The target was a YopX family protein from Staphylococcus: MLPKYKLWNKKEQQFVDLENAKEEYVFDLSSGLIISLTKDNKLKEEVDYIEVLWCTNITKIFTTEAIYEADIVKTHYGEHGRHIGVVEFVSGQFVSRGVKQYEGKIERLNGTFEILGNKFENPDLIYSDEVE

The starting binder was a 93-residue minibinder: SDIDRFERARSRVMDAFDRAASSSSPSRPSLVFRIRRISASDYRFSPVLMRRNGRSELYYLLRLPDGSAFLLDREELERFFRTRLAALRRRSR

Predicted starting complex, target first:
Amino acid sequence: MLPKYKLWNKKEQQFVDLENAKEEYVFDLSSGLIISLTKDNKLKEEVDYIEVLWCTNITKIFTTEAIYEADIVKTHYGEHGRHIGVVEFVSGQFVSRGVKQYEGKIERLNGTFEILGNKFENPDLIYSDEVE
Amino acid sequence: SDIDRFERARSRVMDAFDRAASSSSPSRPSLVFRIRRISASDYRFSPVLMRRNGRSELYYLLRLPDGSAFLLDREELERFFRTRLAALRRRSR
Repeated sequence: MLPKYKLWNKKEQQFVDLENAKEEYVFDLSSGLIISLTKDNKLKEEVDYIEVLWCTNITKIFTTEAIYEADIVKTHYGEHGRHIGVVEFVSGQFVSRGVKQYEGKIERLNGTFEILGNKFENPDLIYSDEVE
Repeated sequence: SDIDRFERARSRVMDAFDRAASSSSPSRPSLVFRIRRISASDYRFSPVLMRRNGRSELYYLLRLPDGSAFLLDREELERFFRTRLAALRRRSR
């Protein structure tokens, strides 16, 4: 099974709808870059406005819901107990890096989680707007 | 020889394609494949992933010196090698 991923378009501030996109995007395994192609599969350009978000292949128990990079997940296990963090790839593994009150706490991932959103669509889950 | 070099390149590319297509890959791909580029008669091949119908699919991106490029599936890639090898063999006679 080949690696699964999502694409975030930083210019349009939305995920690429791969079934309805105007352009085709491929991930070049030799360079690590995204290349855009025309609909007839001719090279258009290497692009820097697309962020690739890899699937962890960690699925919620009894579902097909999977964690991707940049997801914001809530967990209740491990040495930290309740934890909310952004999913990142660090030193060869996917981890949850705590946000807000959980800053500095890194938690492992398993099949018991709740996806609250992601860092692109839900920055309010990561950053506080309030100043007191 | 050019023919021998091209046949070895064909074997490596087709084997890498079949291995990648059938493997239970880790979640995050290596940025380095076993065959990154093949320079044979100014042809360059790069392995690429494309997302289609909820699945990841493997292709090779063929690049020419004039800047044109073609996305090849397995059958197209195999046909390209066979056609080019036949042309090389005719020229060497």

The site centered on the target strand carrying V26, F27 and D28, together with L29 just beyond it and the target's N-terminal residues, M1 to Y5. The binder laid its second strand alongside, with P47 and L49 making backbone hydrogen bonds to target L29 and F27, and R51 reaching target Y5. A binder loop brought R28 to target E69 and the aromatic residues W54, F89 and F94. All structures here were computed, and every outcome was a prediction drawn from those models, with nothing measured. Each mutant was built on the baseline, the best design up to that point, and compared with it. Mutated positions always belong to the binder.

S to V at position 27, with L to D at position 49, was predicted to weaken binding greatly. Binder L49 had nestled among target L2, Y5, F27, L29 and W54. The aspartate hydrogen-bonded to Y5 but lost the side-chain contacts with the last three, while the valine at 27 traded target T56 for F89. Placing a charge in so hydrophobic a spot was the likelier cost.

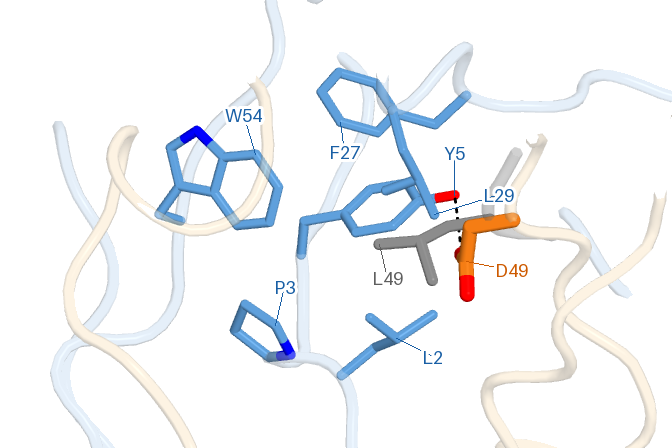
L to D at position 49 near target Y5, F27, L29 and W54, with the old side chain gray, the new one orange and target residues blue. Each close-up shows one of several predicted models, with close polar atoms joined by dashes; the text goes by what most predictions agree on, which may be fewer bonds.

For binding to the target, L to I at position 31 with I to L at position 35 was predicted to be beneficial. Neither loop residue had held a steady contact before, and afterward only binder L35 grazed target L29 and S30. The contacts did not explain the gain, though swapping these isomers may have helped the loop settle. This mutant became the baseline.

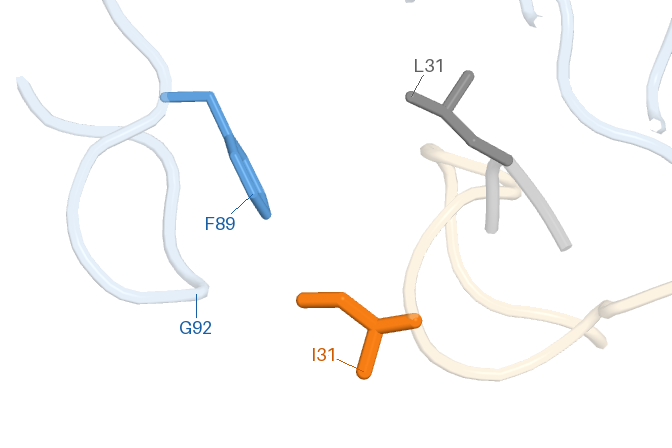
L to I at position 31 with target F89 and G92, the earlier binder superimposed on the mutant's pose.

Introducing A to E at position 20 and V to E at position 48 sharply decreased the predicted affinity. Binder A20 had rested on target L2, and V48 on target V26, F27 and D28. The mutant could not be placed on the target with confidence, so its contacts were unknown. A glutamate beside the acidic D28 was a plausible source of trouble.

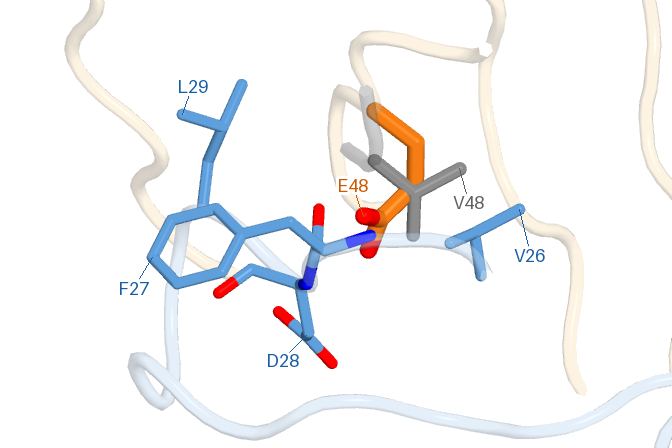
V to E at position 48 near target V26, F27 and D28, the mutant superimposed on the earlier design's pose.

Set against the baseline, the mutant with R to Y at position 28 and L to F at position 49 was a much weaker binder in the model. The tyrosine gave up the arginine's salt bridge to target E69 and its aromatic neighbors, moving to target L2 and L29. The phenylalanine kept the backbone bonds and reached target P3, but lost W54. Hydrophobic character alone may not have been enough at 49.

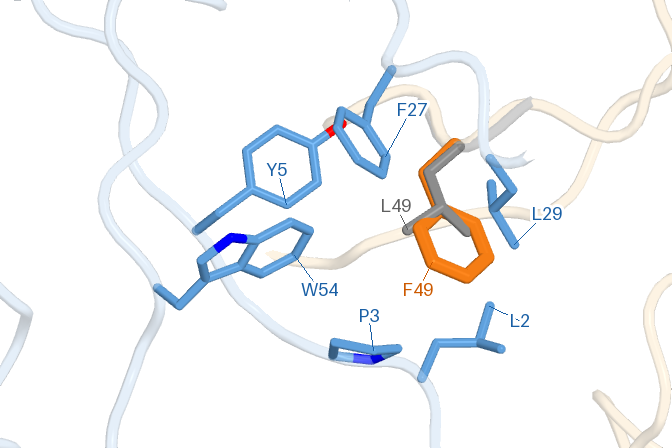
L to F at position 49 among target L2, P3, Y5, F27, L29 and W54.

With R to Q at position 28 and F to Y at position 70, the binder was expected to grip the target about as tightly as before. The glutamine only brushed target F89, G92 and Q93, and position 70 skimmed target N41 with either ring. Losing the salt bridge at no clear cost suggested that binder R28 mattered less than its contacts implied. The baseline stayed.

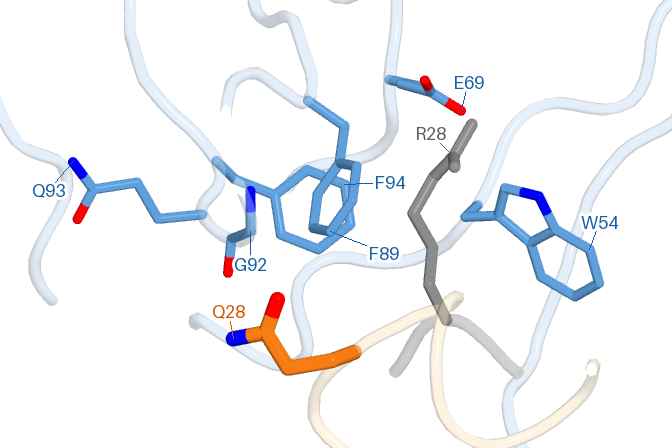
R to Q at position 28 near target W54, E69, F89 and F94.

In the computational screen, L to V at position 49 with R to F at position 51 was predicted to weaken binding. The shorter valine no longer lay against target F27 or W54. The phenylalanine stayed on target Y5 and L18, but lost K4 and could not replace the arginine's side-chain hydrogen bond to the Y5 backbone. Either loss could have outweighed the contacts gained elsewhere.

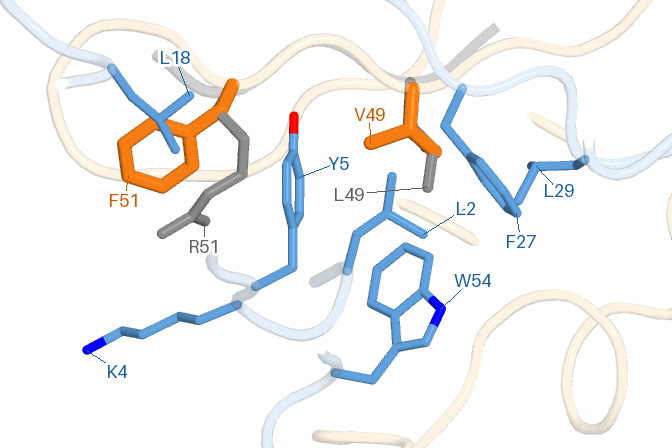
L to V at position 49 and R to F at position 51 near target K4, Y5, L18, F27 and W54.

S to T at position 27, paired with F to Y at position 70, was computed to be roughly neutral for binding. In this baseline, binder S27 had only skirted the target around T56 and F94. The threonine settled against F94, and the tyrosine again just grazed target N41. Both conservative changes seemed tolerated, but neither was carried forward.

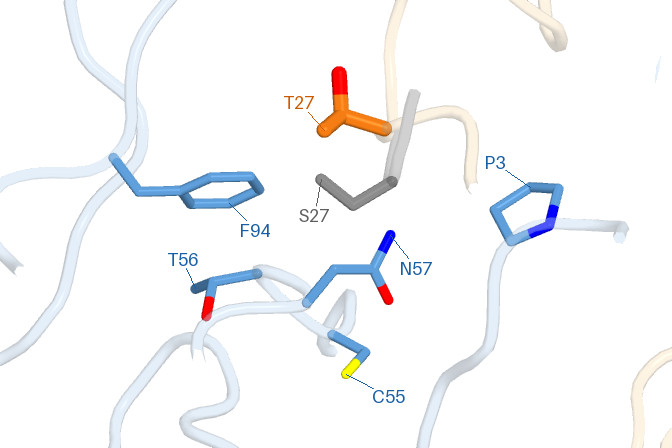
S to T at position 27 near target T56, N57 and F94.

Introducing S to A at position 56 and L to F at position 58 lowered the modeled affinity. Binder S56 had leaned on target L2 and hydrogen-bonded to the backbone of target P3, a bond that alanine, lacking a hydroxyl, could not make. The phenylalanine gained a firmer contact with target L29, but binder A20, L49 and R51 each lost packing, suggesting a looser hold around the target's N-terminus.

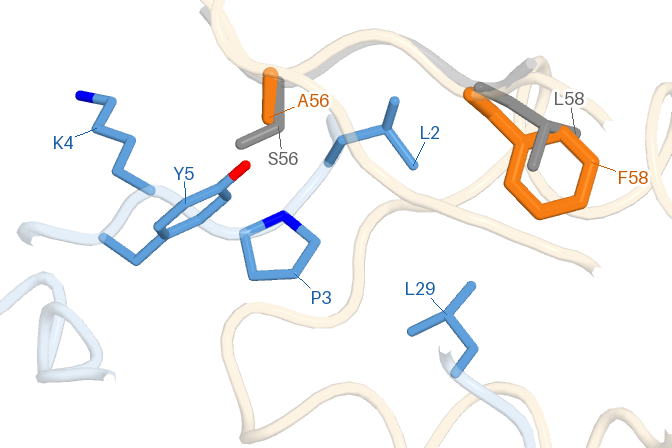
S to A at position 56 and L to F at position 58 near target L2, P3, Y5 and L29.

The mutant carrying P to E at position 47 and R to W at position 51 was predicted to bind far more weakly than the baseline. Binder P47 had paired with target L29, and R51 with target Y5. The model found no reliable arrangement for the complex. A charge beside L29 and a bulky ring beside Y5 could each have disturbed an end of the binder strand.

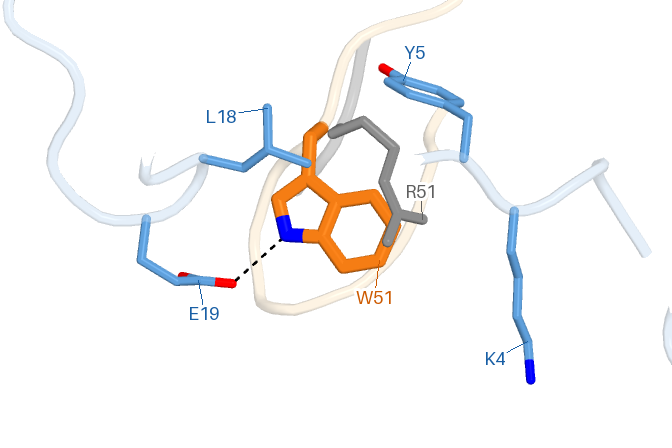
R to W at position 51 near target K4, Y5, L18 and E19.

With S to V at position 23 and V to W at position 48, the predicted grip on the target was far looser. Binder S23 had made a backbone hydrogen bond with target M1, and V48 had sat close against the target strand. Here too the pose was uncertain. Tryptophan may have been too large to let the strands meet, although the mutation at 23 could have contributed.

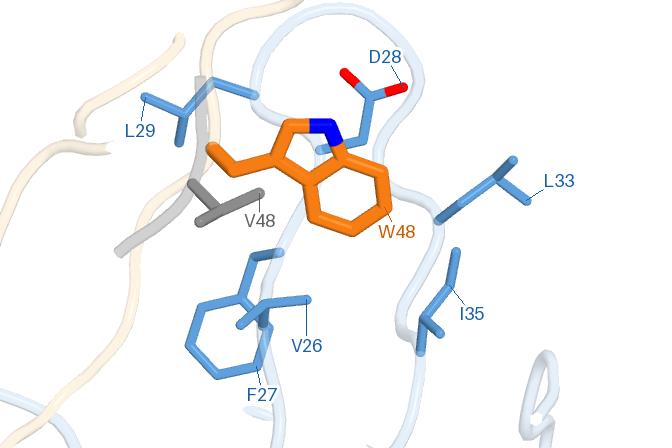
V to W at position 48 near target V26, F27, D28 and I35.

E to P at position 57, with L to Y at position 61, was predicted to weaken binding severely. The tyrosine turned a glancing contact with target L43 into packing and a hydrogen bond to its backbone. The proline remained marginal to target L2, but neighboring binder S56 lost its packing there. Proline has no backbone NH and fits poorly within strands, so it may have distorted the binder's third strand.

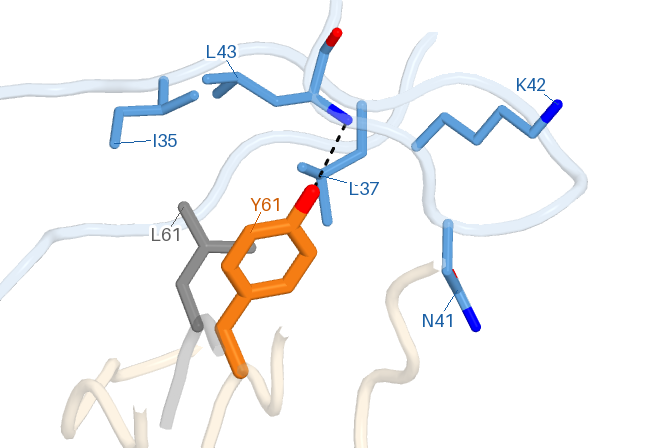
L to Y at position 61 near target I35, L37 and L43.

For binding, R to N at position 28 with L to A at position 49 was strongly detrimental in the model. The asparagine retained only target F89. The alanine kept the backbone bonds but packed against only target L29, and new polar contacts from binder R37 to target D28 and S30 did not compensate. Since glutamine had been tolerated at 28, the underfilled space at 49 was the stronger suspect.

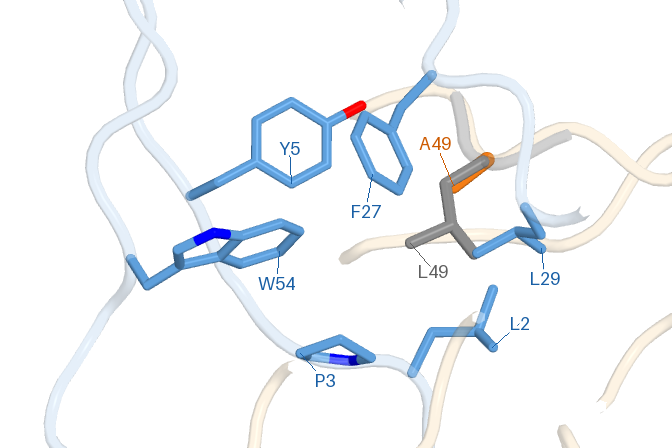
L to A at position 49 among target L2, Y5, F27, L29 and W54.

Introducing R to V at position 28 and M to N at position 50 reduced the predicted affinity. The valine had no lasting contact with the target. The asparagine stayed against target V26, as the methionine had, and added a hydrogen bond to target E24. An exposed hydrogen bond competes with water and may have earned little, but the two mutations' effects could not be separated.

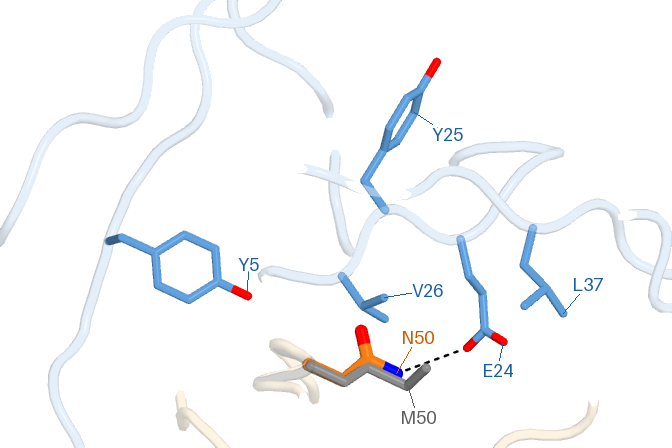
M to N at position 50 near target E24 and V26.

Compared with the baseline, the mutant with R to L at position 52 and L to V at position 58 was a weaker predicted binder. Binder R52 had lain at the fringe of target E19 and E24, and the leucine lost that contact. The valine packed against target L2, which binder A20 left. These small shifts explained little, though removing a positive charge near acidic residues might have mattered.

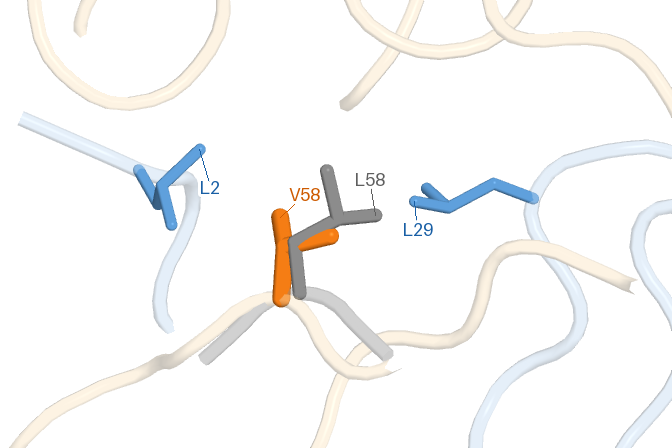
L to V at position 58 near target L2 and L29.

With P to A at position 29 and R to Q at position 51, the binder was expected to grip the target more tightly. The alanine gave up the proline's contact with target W54. The glutamine left target K4 but stayed on Y5 and L18, bonding to the Y5 backbone through its side chain and to the Y5 side chain through its backbone. This reciprocal fit, with one less positive charge beside K4, may have helped, though the alanine could have shared the credit. This mutant became the baseline.

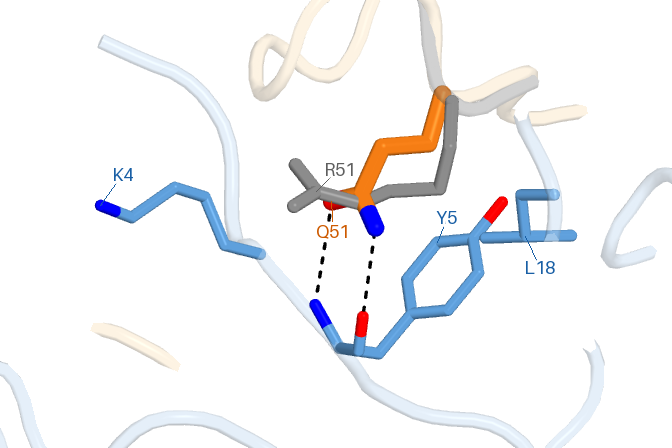
R to Q at position 51 with target K4, Y5 and L18.

R to E at position 55, with S to T at position 56, was predicted to weaken binding. The glutamate came just within reach of target K4, where the arginine had made no steady contact. The threonine preserved the hydrogen bond to target P3 and added packing there, while binder R28 lost target F94. The local contacts gave no clear reason for the decline.

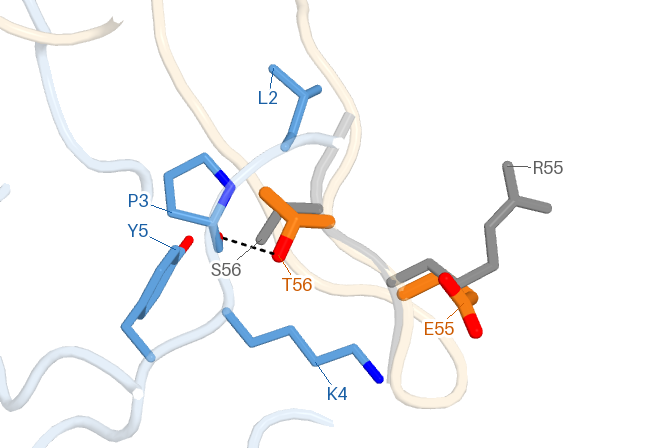
R to E at position 55 and S to T at position 56 near target L2, P3 and K4.

R to F at position 37 with P to Y at position 47 was computed to be highly detrimental to binding. In this baseline, binder R37 formed a salt bridge with target D28, and the phenylalanine put nothing in its place. The tyrosine kept the proline's contacts with target L29, but binder R28 lost target W54 and E69. Losing the charge pairing or the proline's rigidity might have unsettled the loop.

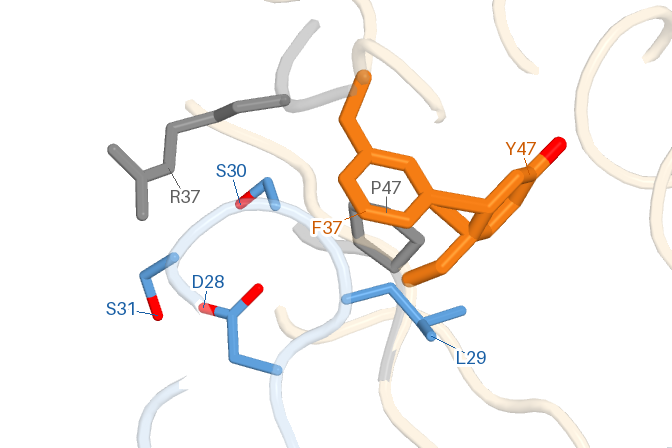
R to F at position 37 and P to Y at position 47 near target D28, L29 and S30.

Introducing S to F at position 27 and Q to Y at position 51 decreased the modeled affinity. Binder S27 had by now been hydrogen-bonding to the backbone of target C55 and touching T56 and F94, whereas the phenylalanine held no steady contact. The tyrosine lay against target L18 and E19, abandoning Y5, and binder N53 lost its bond to E19. Both rings displaced hydrogen-bonding residues, which probably accounted for the loss.

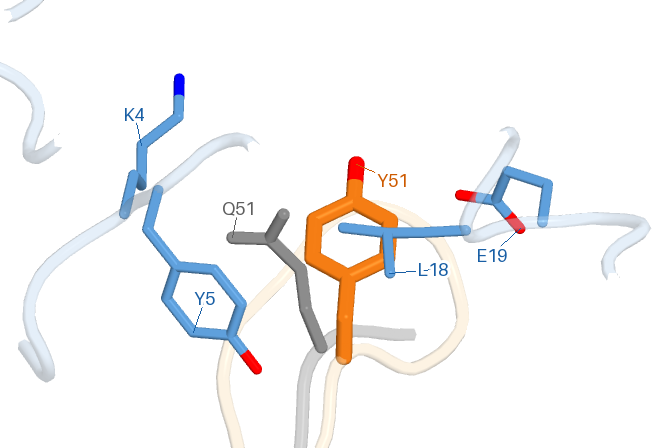
Q to Y at position 51 near target Y5, L18 and E19.

Against the baseline, the mutant with F to R at position 33 and Q to L at position 51 was predicted to be a far weaker binder. Binder F33 had covered target P3, F27, L29 and W54, and the arginine engaged none of them. The leucine kept its packing on target Y5 and L18 but could not bond to the Y5 backbone. Binder S23 and R28 also lost contacts, consistent with the loop loosening without its hydrophobic anchor.

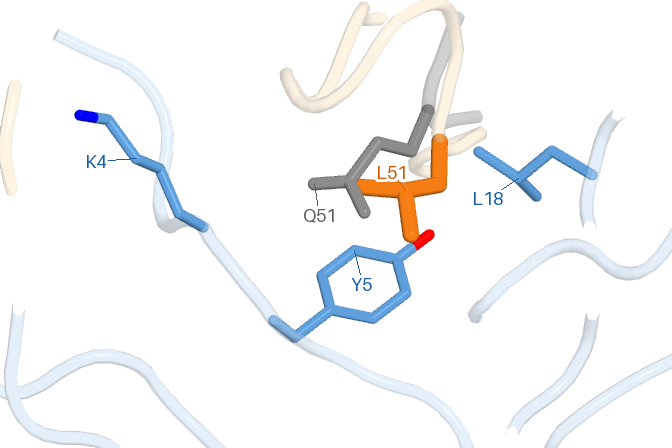
Q to L at position 51 with target K4, Y5 and L18.

The best design overall carried L to I at position 31, I to L at position 35, P to A at position 29 and R to Q at position 51. It was predicted to bind far better than the start, with a confidently modeled interface. Its sequence was: SDIDRFERARSRVMDAFDRAASSSSPSRASIVFRLRRISASDYRFSPVLMQRNGRSELYYLLRLPDGSAFLLDREELERFFRTRLAALRRRSR

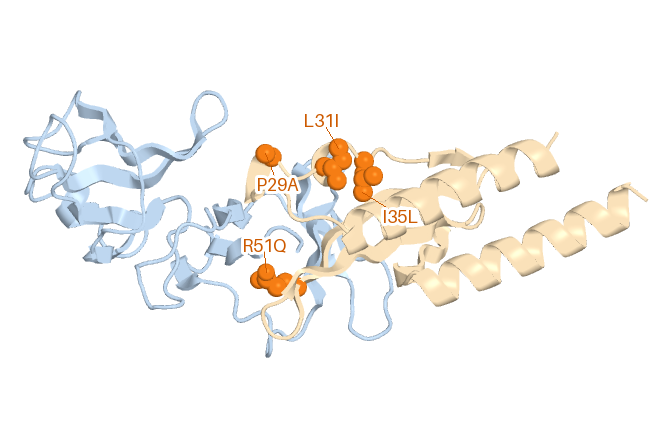
The whole final complex, with the target pale blue, the binder pale orange and the side chains that differ from the start as orange spheres.

Because mutations always came in pairs, the preferences at single positions remained inferences. The predictions favored a binder strand paired with target F27 and L29, with proline at 47, a compact hydrophobic valine at 48 and leucine at 49. That leucine and binder F33 together covered the hydrophobic patch around target L29 and W54. Every mutant with a smaller, larger or charged residue at 49 fared worse. At 51 the predictions favored a polar side chain able to bond to the backbone of target Y5, with glutamine in the best design and aromatic residues or leucine appearing only in weaker ones.

Around this core, the models favored serine at 56 against target P3, a small hydroxyl-bearing residue at 27, and arginine at 37 opposite target D28. Arginine at 28 was retained, although glutamine appeared to serve about as well. The changes to avoid, on these predictions, were charges at the hydrophobic positions 33, 48 and 49, bulky rings along the pairing strand, and proline within the neighboring strand.